Target, bacterial large ribosomal subunit protein bL17: MRHQKVGRKFGREKGQRRAFFKSLAAALVMHGKIKTTLPRAKSLRPYVERLVTYAKIGDKSLALRRVGAVLPKVASKKLVSVIAPKYEERKGGYTRVIKLGRRTGDAAHMAYIEFV

Starting binder, a nanobody (VHH): QVQLVETGGGLVQPGGSLRLSCTASGFTSKNSIDNWVRQAPGKGLEWLSSIFGNGGTTLYADSVKGRFTISRDNAKNTLYLQMNSLQPDDTAVYFCAKFVIGKDGELKEYWGQGTQVTVSS

The site centers on a target helix bearing F20, S23, L24 and A27, which the starting binder covers with framework residues and all three CDRs. On one flank, CDR2 meets the target loop at L71 and P72. On the other, CDR3 pairs its backbone with the target strand at K35. Residues are numbered sequentially along each chain, without an antibody numbering scheme. All structures and effects are computed, and none is confirmed by experiment. Each design is built on and compared with the template, the best sequence up to that point.

For N54I, the model expects binding to hold about level. Neither the asparagine nor the isoleucine makes a stable contact with the target from this CDR2 position, so the added hydrophobic surface appears to have no partner. The starting sequence remains the template.

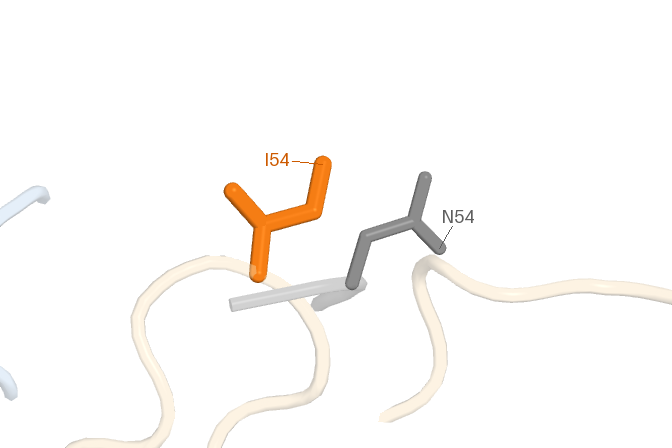
N54I is shown with no target residue near enough to draw; close-ups color the old side chain gray, the new one orange and target residues blue. Each close-up shows one of several predicted models, with close polar atoms joined by dashes; the discussion ignores those that don't recur across predictions.

In terms of predicted binding, G105Y is highly beneficial. The CDR3 glycine offers only a main-chain hydrogen bond to target K35. Tyrosine keeps that bond and lays its ring against target H31, K33 and I34, while binder I101 also reaches I34. The gain plausibly comes from covering surface beside an existing backbone pairing. G105Y enters the template.

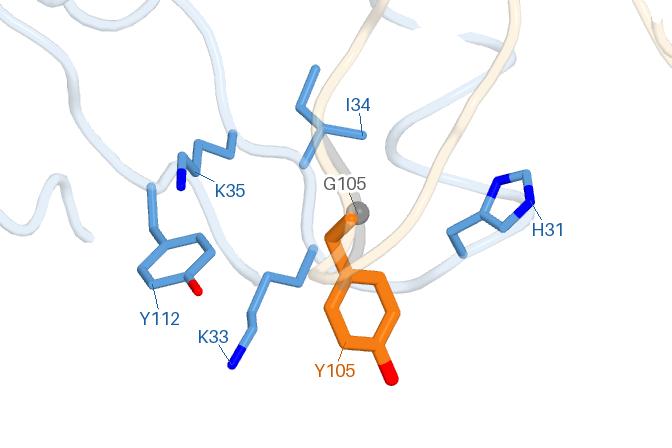
G105Y is shown with target H31, K33, I34, K35 and Y112.

Relative to the template, F52I with E106N weakens the modelled association. In CDR2, F52 spans target A26 and P72, whereas isoleucine reaches only P72. In CDR3, asparagine at 106 still rests on target K35 but lacks the charge for the salt bridge to target R103. Packing also changes elsewhere, including the loss of binder F99 against target S23. This design alone cannot divide the cost between the substitutions, and neither is kept.

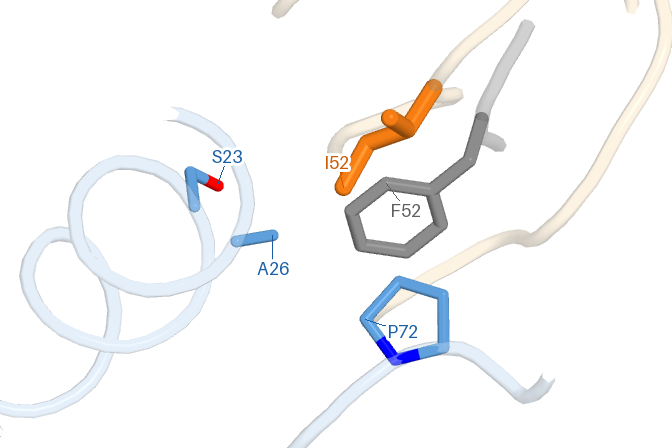
F52I is shown with target S23, A26 and P72.

With L59S, binding is expected to fall. The CDR2 leucine lies against target V70 and L71, while serine only grazes target K22. The binder shifts, and its framework W47 trades target K22 for F20. A short polar side chain probably cannot hold the hydrophobic patch at this edge of the site. The template keeps L59.

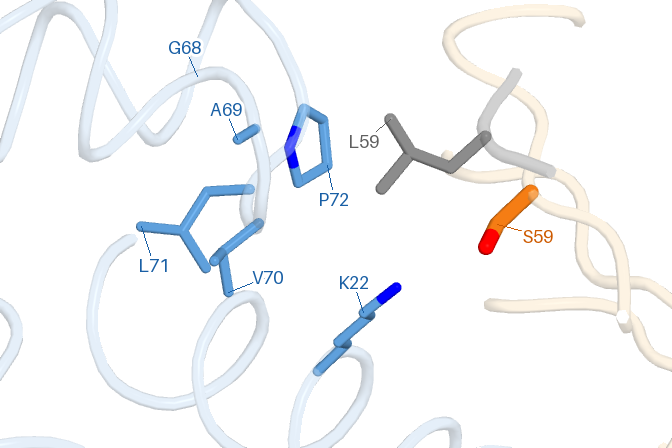
L59S is shown with target K22 and the segment from G68 to P72.

The pair F52S and Y105F is predicted to be strongly detrimental to binding. Serine at 52 loses target A26 and scarcely reaches P72. Phenylalanine at 105 preserves the packing on target K33 and I34 and the backbone bond to K35, but without the hydroxyl it no longer meets H31. Removing the ring at 52 is the larger chemical change, although either loss may contribute. Both substitutions are dropped.

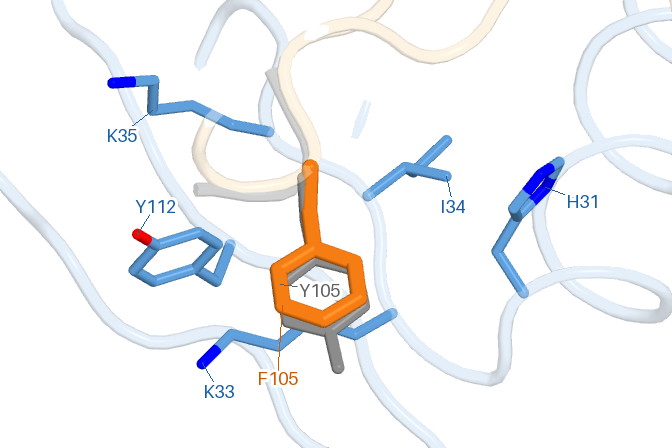
Y105F is shown with target H31, K33, I34, K35 and Y112.

Compared with the template, N35I greatly weakens the computed association. Binder N35, in CDR1, sits against target F20 and hydrogen-bonds to target S23. Isoleucine retains the F20 contact but cannot form the bond. The pose moves, separating binder V37 and A97 from target F20 and binder W47 from target K22. This suggests that the small amide helps set the binder's position on the helix, and N35 stays.

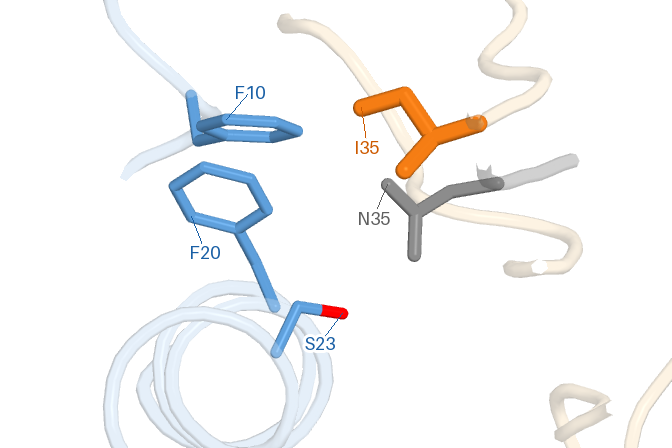
N35I is shown with target F10, F20 and S23.

For F52L, the model expects binding to decline. Like isoleucine before it, leucine keeps target P72 and loses A26, and binder F99 again parts from target S23. Because this substitution stands alone, it indicates that hydrophobicity is not enough at 52: the reach of the flat ring seems necessary to bridge the target's helix and loop. The template is unchanged.

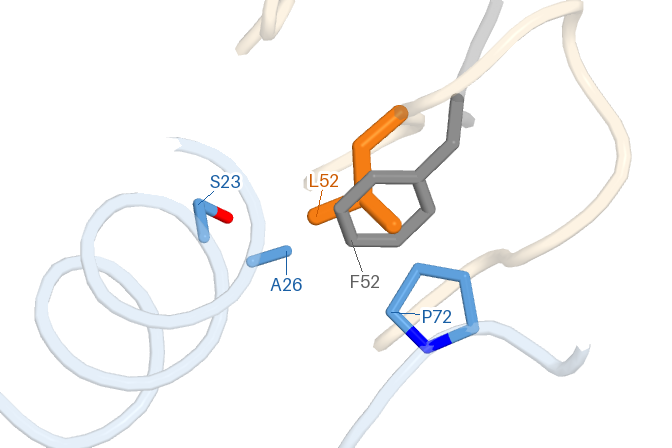
F52L is shown with target S23, A26 and P72.

As far as predicted binding goes, F99Y with L107N is highly detrimental. In the template, these CDR3 residues share target L24, with F99 also covering target F20 and S23 and L107 pairing its backbone with target K35. The variant cannot be placed reliably on the target, so its contacts are unknown. Polar groups may be poorly tolerated in this hydrophobic cluster, but neither substitution can be singled out. Neither is adopted.

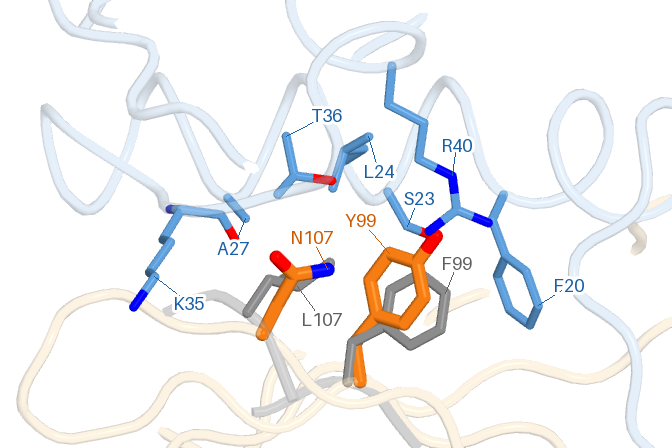
F99Y and L107N are shown with target F20, S23, L24, A27, K35, T36 and R40.

Relative to the template, N35F weakens the predicted association. The ring touches target S23 without hydrogen-bonding to it, and the position loses target F20. The binder again shifts, with its E46 and W47 now engaging target Q16. Both hydrophobic replacements thus displace the pose, consistent with a need for a compact polar partner for target S23. The template retains N35.

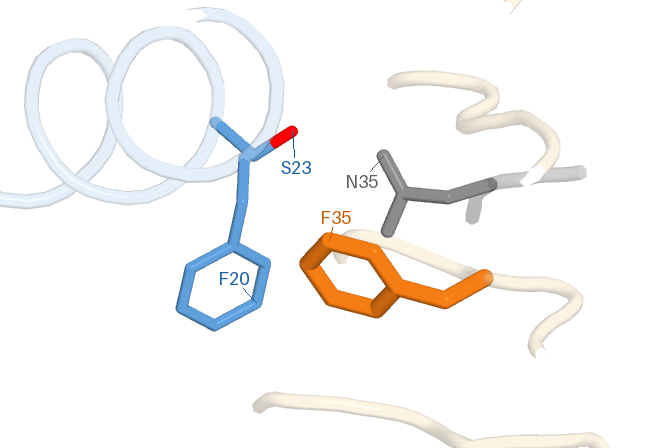
N35F is shown with target F20 and S23.

With D104L and E106D together, binding is expected to stay about the same. Binder D104 only brushes target K35 and Y112, and leucine there makes a backbone hydrogen bond to Y112. The shorter acid at 106 stays on target K35 but loses the salt bridge to R103. These changes may each be minor or may offset one another. The pair is not carried forward.

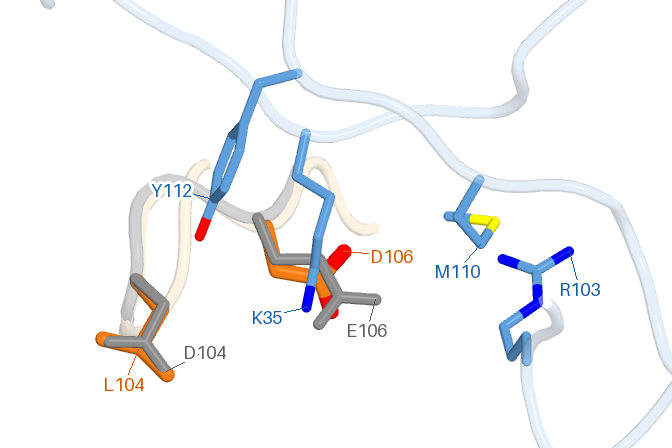
D104L and E106D are shown with target K35, R103, M110 and Y112.

G55D is beneficial to modelled binding. The CDR2 glycine has no lasting target contact, whereas aspartate hydrogen-bonds to the backbone of target K73 and V74 and rests against V74. Nearby, binder T57 gains a bond to the K73 backbone. These target residues begin a helix, where exposed backbone NH groups generally suit a carboxylate, so the aspartate may act as a helix cap. G55D joins G105Y in the template.

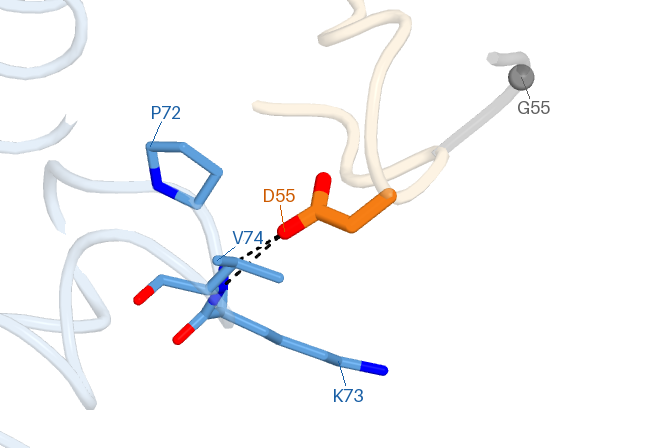
G55D is shown with target P72, K73 and V74, with the previous binder superimposed on the new pose.

Against this template, the reversion D55G combined with F99V sharply weakens the predicted association. Glycine gives up the bonds to target K73 and V74, and the bond from binder T57 disappears too. Valine at 99 still meets target F20 but falls short of S23 and L24. The reversion undoes the preceding gain, and thinner coverage of the central helix probably adds to the loss. D55 and F99 remain.

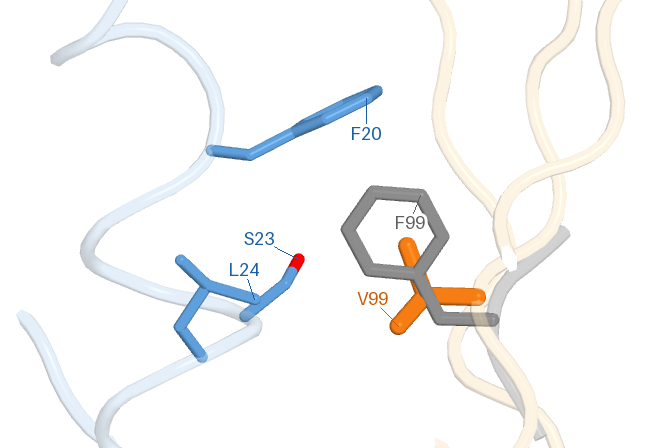
F99V is shown with target F20, S23 and L24.

For T57S with I101V, the model expects binding to rise. Each substitution trims away one carbon. Serine at 57 keeps both the packing on target P72 and the bond to the K73 backbone. Valine at 101 keeps target H31 but releases A27 and I34, while binder I33 picks up A27. The contacts do not clearly explain the improvement or assign it to either substitution. Both enter the template.

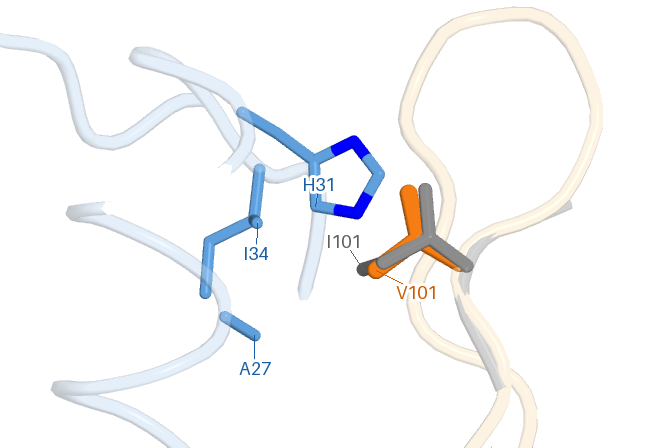
I101V is shown with target A27, H31 and I34.

Together, I33E and N54Y are strongly detrimental to computed binding. Binder I33, in CDR1, lies on target S23 and A27. Glutamate adds a hydrogen bond to S23 but loses A27. Tyrosine at 54 settles against target M30, which the asparagine only skims, and binder L59 loses target K22. The cost of partly burying a charge against the helix may outweigh the new contacts, although the tyrosine could also contribute. Neither is kept.

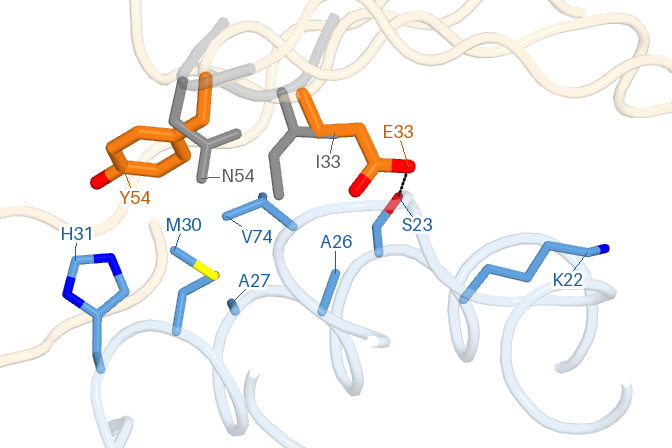
I33E and N54Y are shown with target K22, S23, A26, A27, M30, H31 and V74.

Relative to the template, L59V with V101A greatly weakens the modelled association. Both shortened side chains lose steady contact: position 59 with target K22, V70 and L71, and position 101 with target H31. Binder Y105 also leaves H31, and binder D55 loses its bond to target K73. The result agrees with L59S in suggesting that 59 needs the length of leucine, while the share due to alanine is unresolved. The template stands.

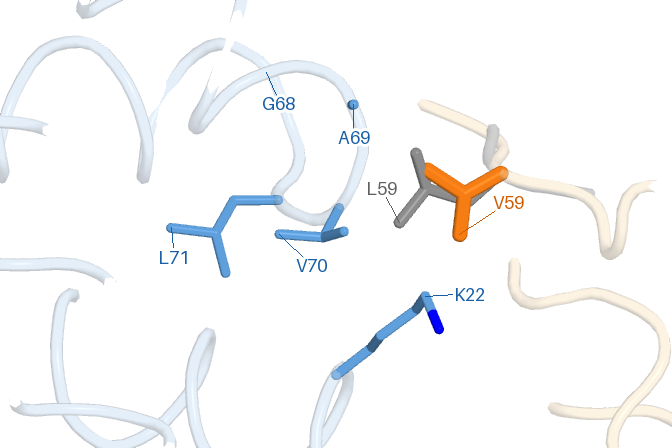
L59V is shown with target K22, G68, A69, V70 and L71.

For E106D alone, binding is predicted to hold roughly steady. Aspartate again stays against target K35 and gives up the salt bridge to target R103. That bridge appears to contribute little, perhaps because water competes for both charges. The template keeps E106.

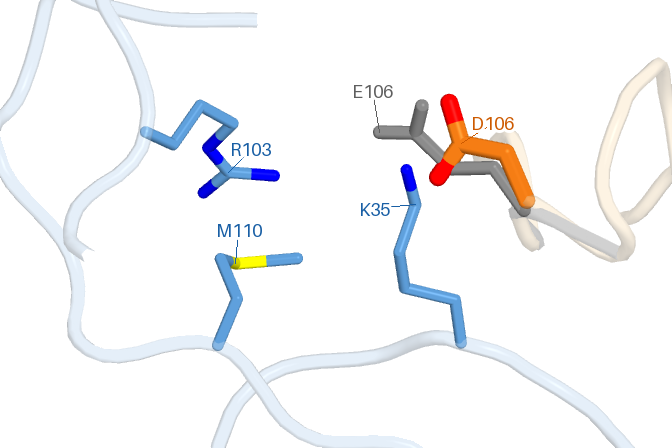
E106D is shown with target K35, R103 and M110.

The charge reversal E106K is about neutral for predicted binding. Lysine cannot pair with target R103 and makes only glancing contact with target K35. Tolerance of either charge suggests that this side chain matters little, and points to F52I as the likelier cause of the earlier loss with F52I and E106N. E106K is not adopted.

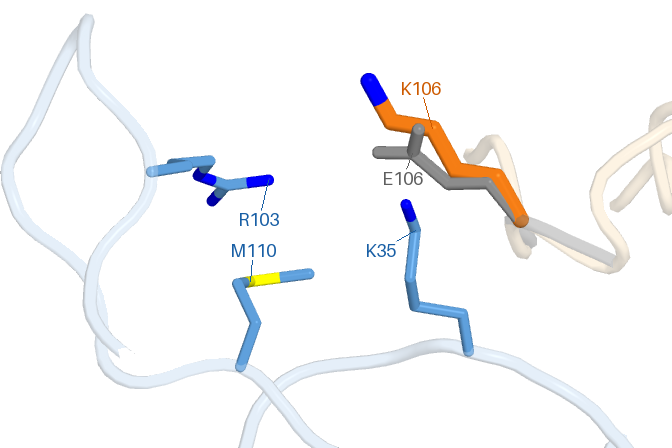
E106K is shown with target K35, R103 and M110.

The best design overall carries G55D, T57S, I101V and G105Y. Its interface is modelled with confidence, and it is predicted to bind far better than the starting nanobody.

Final sequence: QVQLVETGGGLVQPGGSLRLSCTASGFTSKNSIDNWVRQAPGKGLEWLSSIFGNDGSTLYADSVKGRFTISRDNAKNTLYLQMNSLQPDDTAVYFCAKFVVGKDYELKEYWGQGTQVTVSS

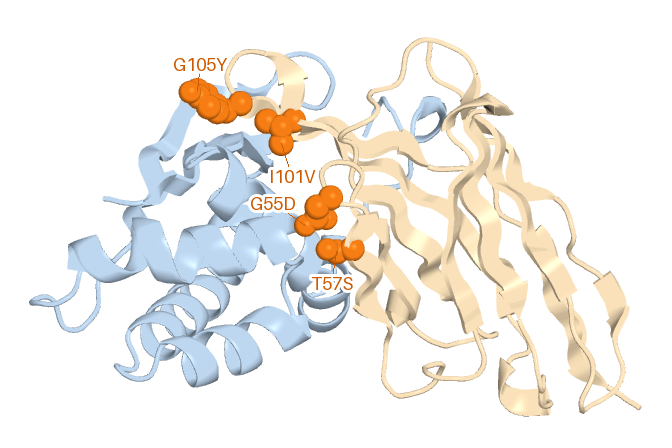
The final complex is shown with the target in pale blue, the binder in pale orange and the side chains that differ from the start as orange spheres.

The predictions favor a binder that covers the target's central helix with hydrophobic side chains around a small polar anchor, binder N35, bonded to target S23. Binder I33, F99 and L107 supply much of that cover, although the evidence for each comes from paired substitutions. Framework V37, L45, W47 and W111 extend it over target F10, A19, F20 and K22, and binder E109 pairs with target R40, but these positions are untested.

On the flanks, the predictions favor a tyrosine at binder 105, lying over target H31, K33 and I34 beside the backbone pairing with K35, and an aspartate at binder 55, facing the backbone of target K73 and V74. CDR2 also does best with the phenylalanine ring at 52 and a full-length leucine at 59. Serine at 57 and valine at 101 are favored as a pair, while 106 accepts either charge. The changes to avoid are hydrophobic replacements for N35, smaller side chains at 52 and 59 and, less certainly, polar or charged groups at 33, 99 and 107 or further trimming at 99 and 101.